Biochemist: The target is GTP cyclohydrolase 1 feedback regulatory protein, from Neoptera.

Target sequence: MEPVKNVPECLPVNFTYVAVKASLYASDSSVFGLDEAETKALVKKFSNYQKPVINGILLKAAPMEVVNALSQLGYRVVATTGEAEIVWTMQREIL

Starting minibinder: SYSKEELERILELLKENVKNLINLIGIQSDISDEDVEKLKKIVSSFKSLEEFYEKMEEVFDLMKELVKDDPEAQELIESFRQKLRKVLERVLQ

Here is the predicted structure of the unmutated complex.
Amino acid sequence: MEPVKNVPECLPVNFTYVAVKASLYASDSSVFGLDEAETKALVKKFSNYQKPVINGILLKAAPMEVVNALSQLGYRVVATTGEAEIVWTMQREIL
Amino acid sequence: SYSKEELERILELLKENVKNLINLIGIQSDISDEDVEKLKKIVSSFKSLEEFYEKMEEVFDLMKELVKDDPEAQELIESFRQKLRKVLERVLQ
């Protein structure tokens, strides 16, 4: 059995994930997994206010406002779970 | 060692990452929607990794000029530029 010399290398693709947690009717949302630059941008976008929570931040924004802002940064929703409170897991491809 | 199809996918990934950075910087530094869209249009126009490599410095220079009063944004742009250069050199070598 001869090795295939033209086997392509793995693509240099990585994924990063964030999570948004809130009820649909909430005016605040918890967000987890943001890097420092993303945090600053979202805090600035949403009233220049953040409250630290364990492993994340609380933003003064309804969950769909946050989800849509994250979409502008290249994230897309890949899973949701919950009933009264929902968690949107969002994924972005990075270098 | 990448196939033509893999190189095309890498190009689109790099273009998307730069456009995501432009959107982020636009929010952070209050760059006008017009300037944000102009930069994204330039990036969208690149047709090959070689063209991307040749012309990306102009895009980064334009971004840095737009945020010249924001040292944190300048540092973010420069950090991203260095990462991007390393990826491009690896892929094109």
């Amino acid at each position: 059995m001869e090795p295939v010399k033209n086997v392509p290398e793995c693509l240099p693709v990585n994924f990063t994930y964030v999570a948004v947690k809130a009820s649909l009717y909430a005016s605040d949302s918890s967000v987890f997994g943001l890097d420092e630059a993303e945090t600053k941008a979202l805090v600035k976008k949403f009233s220049n206010y953040q409250k630290p929570v364990i492993n994340g931040i609380l933003l003064k924004a309804a969950p769909m406002e946050v989800v849509n802002a994250l979409s502008q940064l290249g994230y897309r929703v890949v899973a949701t779970t919950g009933e009264a409170e929902i968690v949107w897991t969002m994924q972005r491809e990075i270098l | 060692s990448y196939s033509k199809e893999e190189l095309e996918r890498i190009l689109e990934l790099l273009k998307e990452n730069v456009k995501n950075l432009i959107n982020l910087i636009g929010i952070q530094s209050d760059i006008s929607d017009e300037d944000v869209e102009k930069l994204k249009k330039i990036v969208s126009s690149f047709k090959s990794l070689e063209e991307f490599y040749e012309k990306m410095e102009e895009v980064f220079d334009l971004m840095k000029e737009l945020v010249k009063d924001d040292p944190e944004a300048q540092e973010l742009i420069e950090s991203f530029r260095q990462k991007l250069r390393k990826v491009l050199e690896r892929v094109l070598q």

Structural biologist: Every structure and change in binding here is computed, not measured.

Biochemist: Is Arg9Lys + Ile27Met + Gln28Tyr + Asp30Glu likely to harm binding?

Structural biologist: No, likely neutral, so we keep the starting design. Binder positions 9 and 30 lose salt bridges to target Glu93 and Lys44. Perhaps in compensation, helix 1 packs more widely: Met27 trades target Lys45 for Ala69, Gln72 and Leu73, and Tyr28 adds target Lys40 and Ala41.

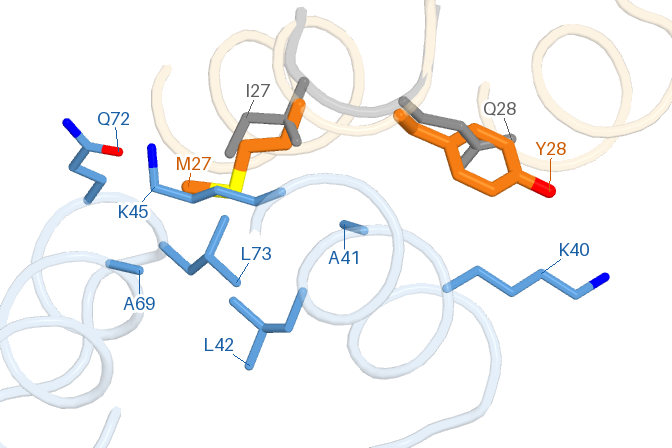
Ile27Met and Gln28Tyr near target Lys40, Ala41 and Leu73, with old side chains gray, new ones orange and target residues blue. Here and below, any dashes link polar atoms that lie close in one sampled model; only those that persist from model to model count as bonds in the text.

Biochemist: How does Glu6Trp + Asp30Tyr stack up against the working design?

Structural biologist: Behind it in predicted binding. Trp6 in helix 1 spreads from target Leu11 onto Glu9 and Cys10, while loop residue Tyr30 only grazes target Lys44. The first mutant tolerates losing that salt bridge, so the bulky rings may be at fault.

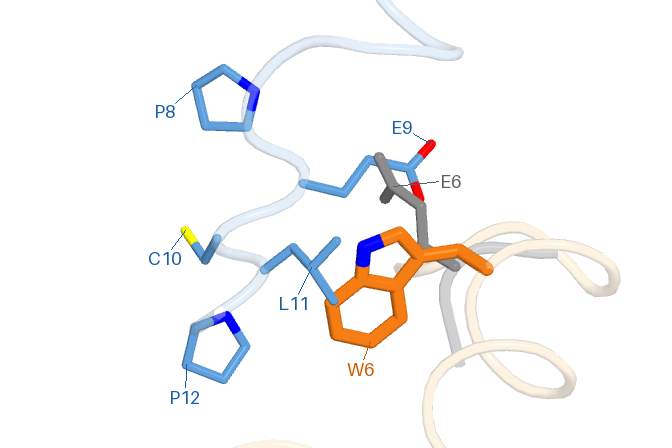
Glu6Trp beside target Glu9, Cys10 and Leu11.

Biochemist: Suppose Tyr2Val + Leu13Val were present. Would binding be poorer?

Structural biologist: No, it is predicted to be about as good. The binder's N-terminal loop exchanges target Glu9, Cys10 and Leu11 for Val7. The shorter side chain at 13 misses target Val13 but keeps Glu93 and Leu95, which apparently suffices.

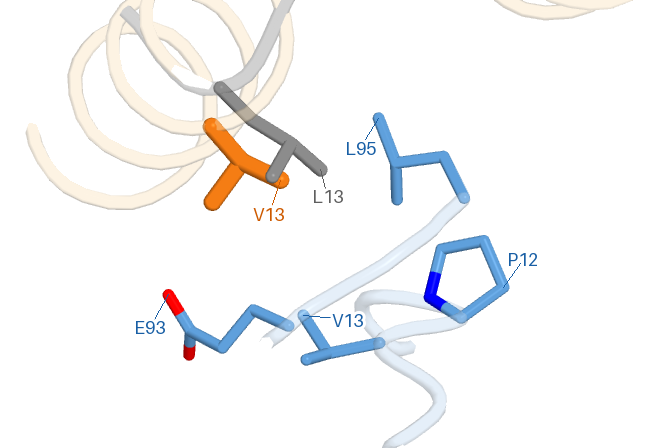
Leu13Val with target Val13, Glu93 and Leu95.

Biochemist: Summarise the consequence of Asn20His + Glu72Arg.

Structural biologist: Essentially unaltered binding is predicted. His20 in helix 1 keeps target Leu73 and adds hydrogen bonds to Glu38 and Arg92. In helix 4, Arg72 replaces a salt bridge to target Lys40 with opposing positive charges. The effects may cancel.

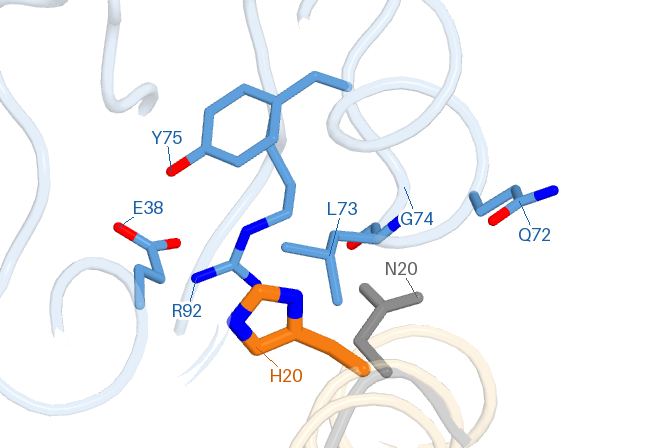
Asn20His among target Glu38, Leu73 and Arg92.

Biochemist: Is Leu24Tyr + Ser29Asp + Leu84Gln + Val91Leu likely to be harmful?

Structural biologist: Yes, likely very harmful, and the binder shifts position. Leu24 in helix 1 sits against target Ala37, Glu38 and Leu73; tyrosine leaves the first two for Lys45 and Gln72. The other new residues make no lasting contact. I suspect the ring is too large, though it isn't tested alone.

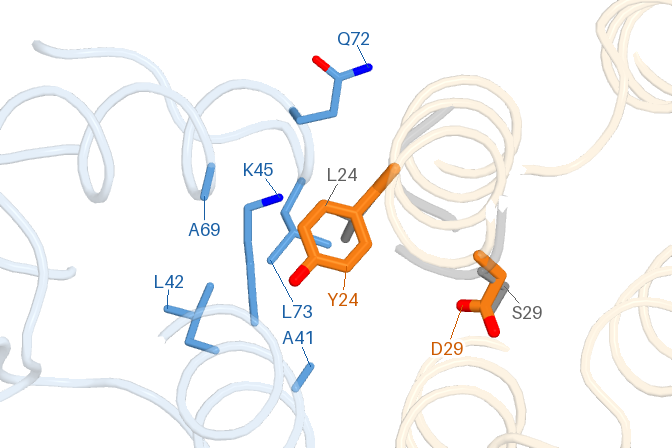
Leu24Tyr and Ser29Asp near target Lys45, Gln72 and Leu73, with the old binder laid onto the new pose.

Biochemist: How does Gln28Arg + Asp30Gly + Ile31Leu + Glu57Asp compare?

Structural biologist: Roughly level in the predictions. Arg28 approaches the like charge of target Lys40, but packs against Ala41 and keeps the backbone hydrogen bond to Lys44. Gly30 gives up its salt bridge, which again looks dispensable. Binder positions 31 and 57 stay clear of the target.

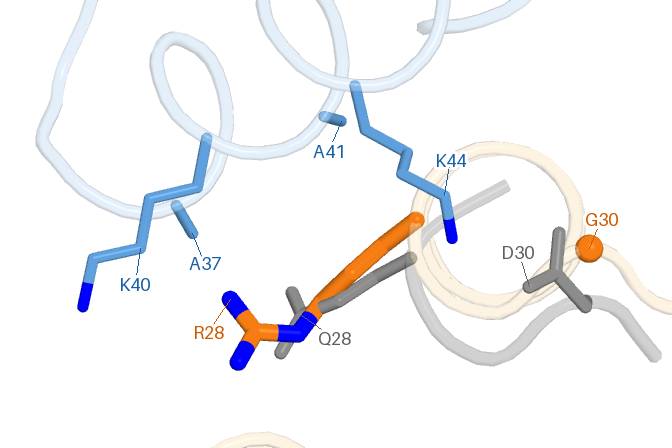
Gln28Arg and Asp30Gly near target Lys40, Ala41 and Lys44.

Biochemist: With Tyr2Leu + Asn23His, would this be a poorer binder?

Structural biologist: No, about as good in the model. Leu2 merely brushes target Pro8, so tyrosine's contacts seem optional. His23 in helix 1 swaps a hydrogen bond to the backbone of target Gln72 for packing against Gln72 and Leu73.

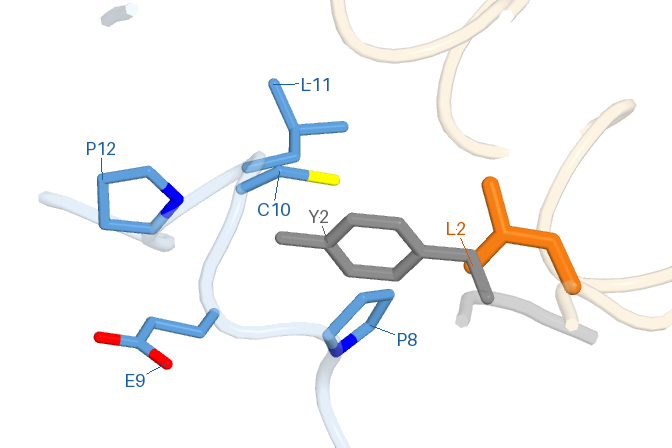
Tyr2Leu beside target Pro8 through Pro12.

Biochemist: Sum up the effect of Glu6Asp + Arg9Ile.

Structural biologist: Reduced predicted binding. The shorter Asp6 no longer reaches target Leu11, Ile9 cannot pair with target Glu93, and binder Leu14 loses target Leu95. Lys9 drops the same salt bridge in a neutral mutant, so the accumulated losses along helix 1 may matter more.

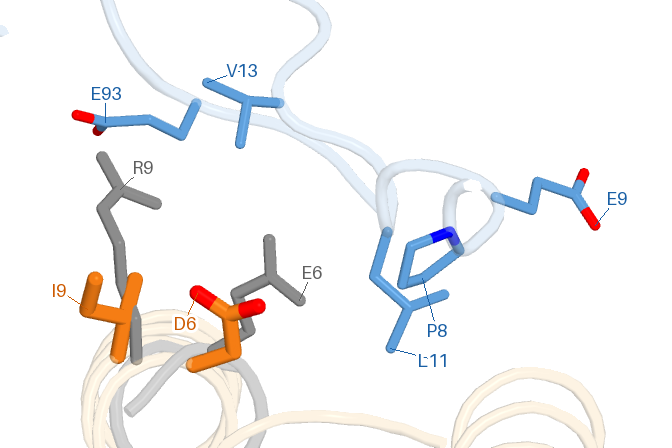
Glu6Asp and Arg9Ile near target Leu11 and Glu93.

Biochemist: Is Asn17Gln + Leu76Asn likely to hurt?

Structural biologist: No, likely neutral. Gln17 in helix 1 keeps target Leu95 and adds a hydrogen bond to the Glu93 backbone. That may offset Asn76 in helix 4 losing most of leucine's hydrophobic contact with target Ala37.

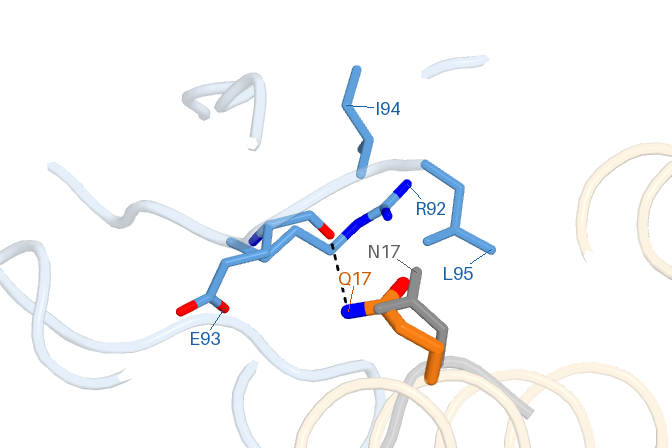
Asn17Gln beside target Glu93 and Leu95.

Biochemist: Where does Leu13Tyr + Ile27Leu stand against the working design?

Structural biologist: About level, as computed. Tyr13 keeps target Glu93 but exchanges Val13 and Leu95 for Val7, Pro8 and Leu11, trading one hydrophobic patch for another. Leu27 meets target Ala41 and Lys45 just as isoleucine does.

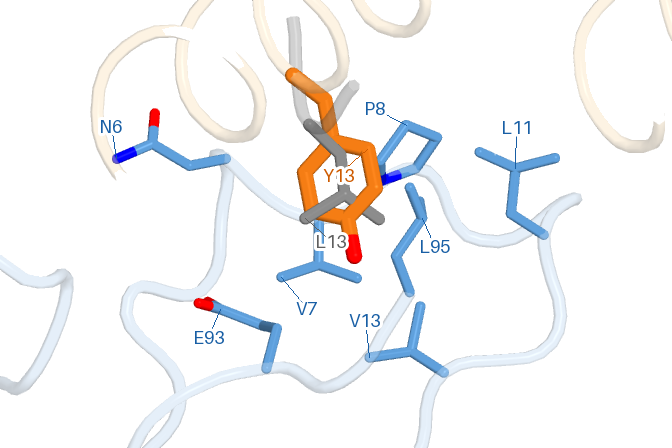
Leu13Tyr among target Val7, Pro8, Leu11 and Glu93.

Biochemist: Suppose we had Glu6Gln + Asn20Asp. Would binding suffer?

Structural biologist: No, it is predicted to improve, and this becomes the working design. Gln6 keeps target Leu11, and its amide can donate a hydrogen bond to the Glu9 backbone, which glutamate cannot. Asp20 keeps target Leu73 and gains a salt bridge with Arg92. Binder Asn17 also bonds to the target's Leu95 backbone. Either mutation could be responsible.

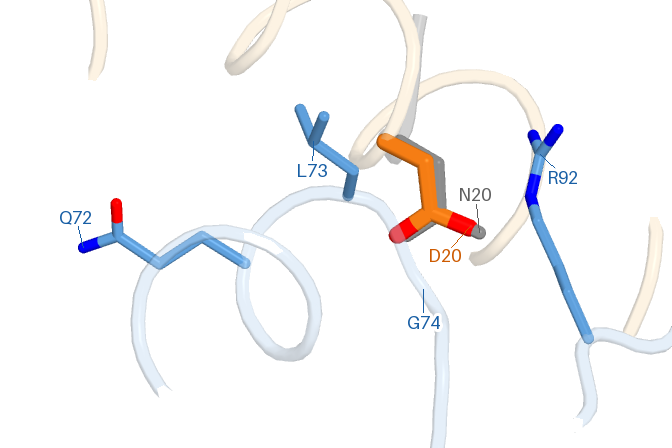
Asn20Asp beside target Leu73 and Arg92.

Biochemist: Summarise what Asn17Asp + Asp20Glu does.

Structural biologist: Greatly reduced binding is predicted. Asn17 hydrogen-bonds to the backbone of target Glu93 and Leu95; aspartate, lacking a donor, loses both bonds and brings negative charge near the target's acidic end. The longer Glu20 rests on target Leu73 and Gly74 without the Arg92 salt bridge. Binder Tyr2 and Gln6 also lose target Leu11.

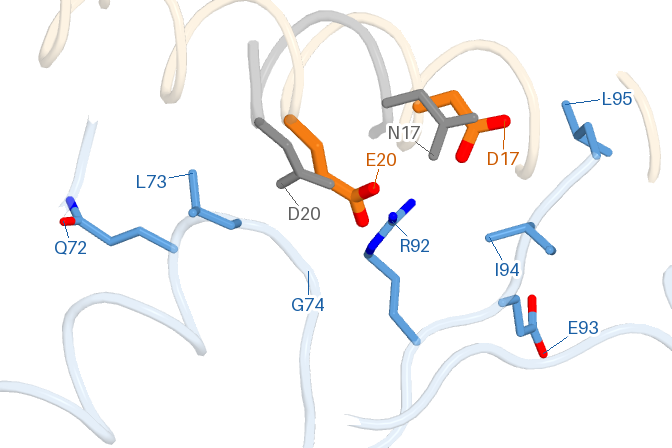
Asp20Glu and Asn17Asp near target Leu73, Arg92, Glu93 and Leu95.

Biochemist: Is Ile10Tyr + Arg90Phe likely to be detrimental?

Structural biologist: No, likely neutral. Tyr10 in helix 1 extends from target Leu11 to Pro12 and Val13, and Phe90 in helix 4 covers target Pro8 and Pro12. Rings suit prolines, but binder Gln6 loses its contacts, possibly cancelling the gain.

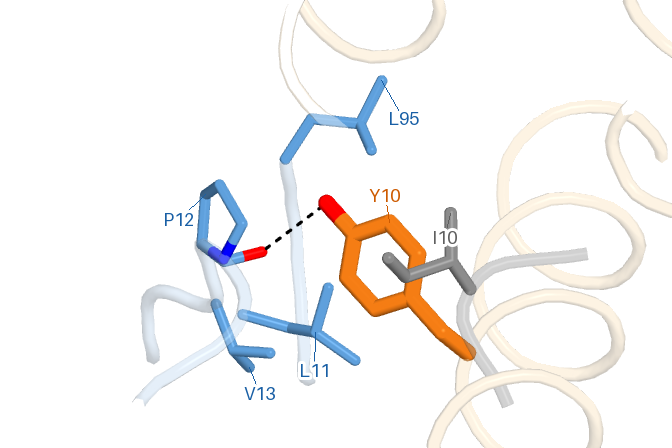
Ile10Tyr against target Leu11, Pro12 and Val13.

Biochemist: How does Tyr2Leu + Ile10Glu + Asn17Tyr + Lys83Trp stack up?

Structural biologist: Far behind in predicted binding, with the binder displaced. Leu2 and Glu10 both lose target Leu11, Tyr17 touches target Leu95 without asparagine's hydrogen bonds, and Trp83 finds no partner. Leu2 is tolerated earlier, so I suspect the charge at 10 or the lost amide at 17.

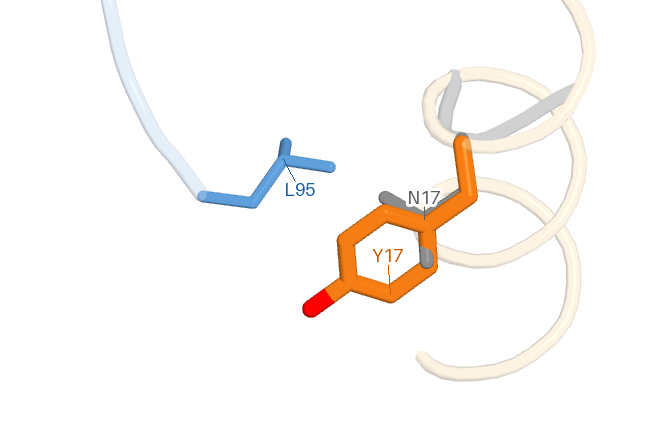
Asn17Tyr by target Leu95, with the old binder laid onto the new pose.

Biochemist: Would Tyr2Asn + Leu13Ile + Asn17Tyr + Leu24Asp make a poorer binder?

Structural biologist: Yes, a far poorer one is predicted. No reliable placement emerges, so the new contacts are unknown. Plausibly, Tyr17 forfeits the backbone bonds and Asp24 puts an acid where leucine meets target Glu38 and Leu73.

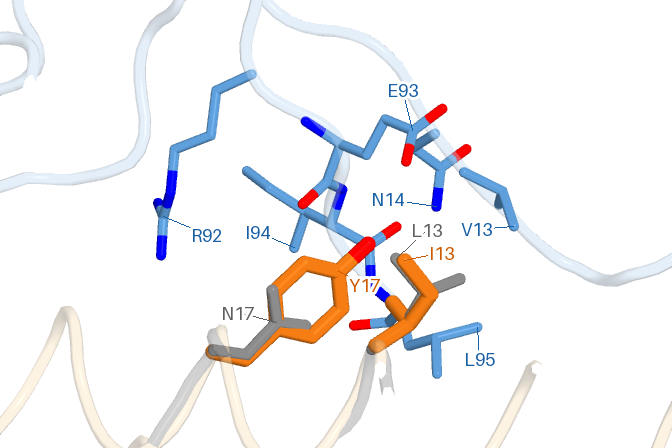
Asn17Tyr and Leu13Ile near target Glu93 and Leu95, with the mutant laid onto the earlier design's pose.

Biochemist: Sum up Leu13Ile + Asn23Trp + Glu72Met + Lys83Val.

Structural biologist: Reduced binding, by prediction. Ile13 keeps leucine's partners and Val83 has none. Trp23 trades its hydrogen bond for packing on target Lys45, Ala69, Gln72 and Leu73. Met72 loses the salt bridge to target Lys40, and binder Leu76 leaves target Ala37. Similar losses are tolerated separately, so the contacts don't single out a cause.

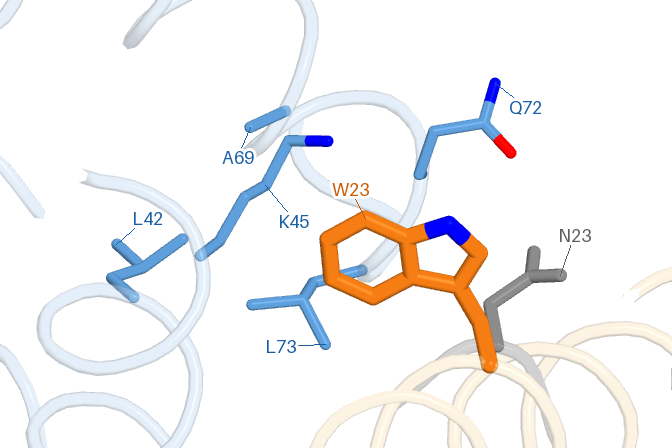
Asn23Trp against target Lys45, Ala69, Gln72 and Leu73.

Biochemist: Is Leu14Ala + Ile27Met + Glu72Asp + Lys86Ser likely to be harmful?

Structural biologist: No, likely beneficial, and it becomes the working design. Flexible Met27 keeps target Ala41 and exchanges Lys45 for Ala69, Gln72 and Leu73, while Asp72 preserves the salt bridge to target Lys40. Ala14 nearly lets go of target Leu95, and Ser86 makes no contact. Met27 may help, but it also appears in the neutral first mutant, so the credit stays with the set.

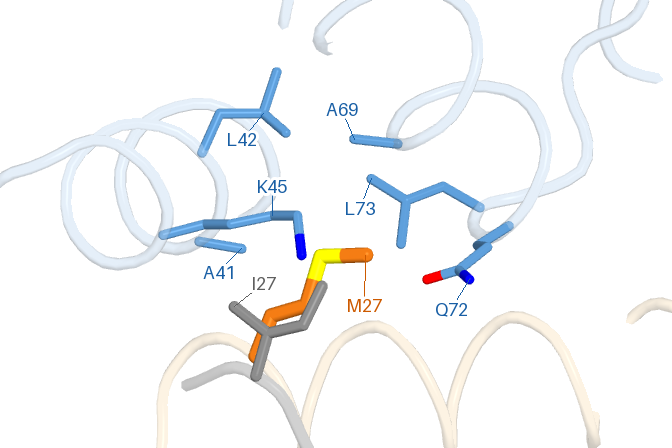
Ile27Met among target Ala41, Ala69, Gln72 and Leu73.

Biochemist: How does Tyr2Phe + Arg9Ile + Ala14Tyr + Leu24Phe measure up?

Structural biologist: Far behind in the predictions, with no dependable binding position to inspect. Phe2 cannot make tyrosine's hydrogen bond to target Glu9, nor Ile9 the salt bridge to target Glu93. Tyr14 adds bulk near target Leu95, and Phe24 may crowd leucine's spot between target Ala37, Ala41 and Leu73.

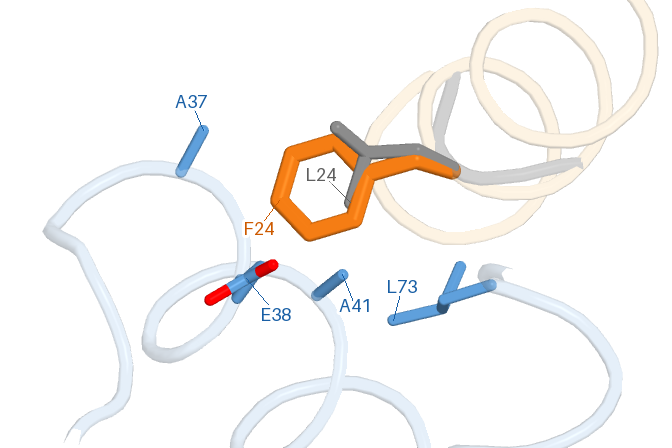
Leu24Phe near target Ala37, Ala41 and Leu73, with the mutant laid onto the earlier design's pose.

Biochemist: Suppose Gln28Met + Val87Thr were present. Would binding weaken?

Structural biologist: No, it is expected to stay about the same. Met28 adds target Ala37 and keeps the bond to Lys44, which uses the binder's backbone and survives every substitution tried here. Thr87 in helix 4, shaped like valine, still meets target Pro12 and Leu95.

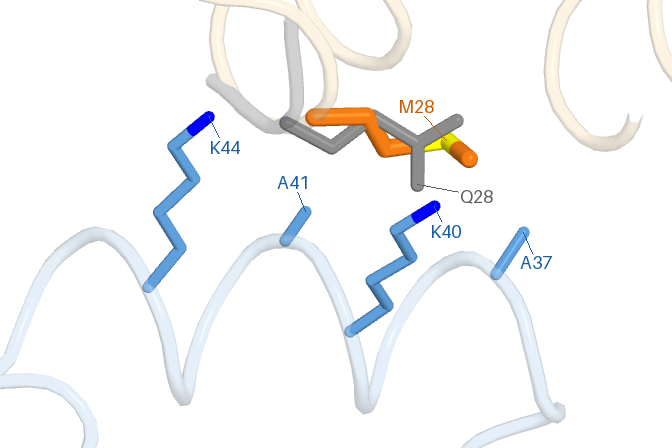
Gln28Met beside target Ala37, Lys40, Ala41 and Lys44.

Biochemist: Which design is best overall?

Structural biologist: The one carrying Glu6Gln + Leu14Ala + Asn20Asp + Ile27Met + Glu72Asp + Lys86Ser. It is predicted to bind far better than the start, with a confidently modelled interface.

Final sequence: SYSKEQLERILELAKENVKDLINLIGMQSDISDEDVEKLKKIVSSFKSLEEFYEKMEEVFDLMKELVKDDPDAQELIESFRQKLRSVLERVLQ

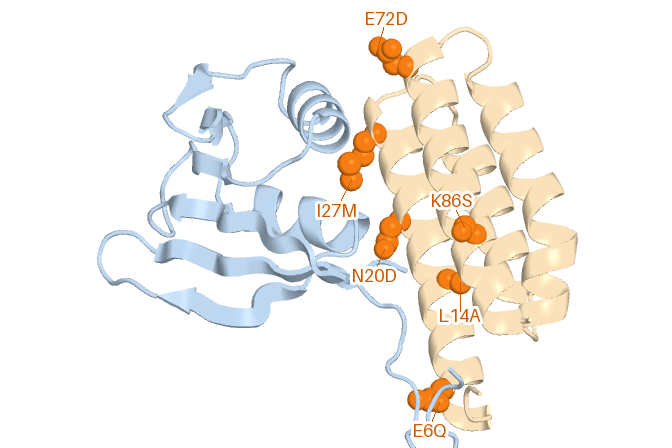
The final complex, with the target pale blue, the binder pale orange and side chains that differ from the start as orange spheres.

Biochemist: What does this target want from a binder?

Structural biologist: The predictions favor an interface carried by helix 1. They favor leucine at 24, against target Ala37, Ala41 and Leu73, and an amide at 17, bonding to the backbone around target Glu93 and Leu95. Positions 10 and 13 suit hydrophobic side chains facing target Leu11, Pro12 and Leu95.

The improved combinations supply glutamine at 6, methionine at 27 beside target Leu73, aspartate at 72 opposite target Lys40, and aspartate at 20, though its salt bridge to target Arg92 is absent from the final model. Binder positions 2, 28 and 30 look more forgiving.

The predictions argue against rings or an acid at 24, aspartate or tyrosine at 17, glutamate at 10 or 20, tryptophan or aspartate at 6, and isoleucine at 9. Each of those comes with other mutations, so the individual blame is inferred.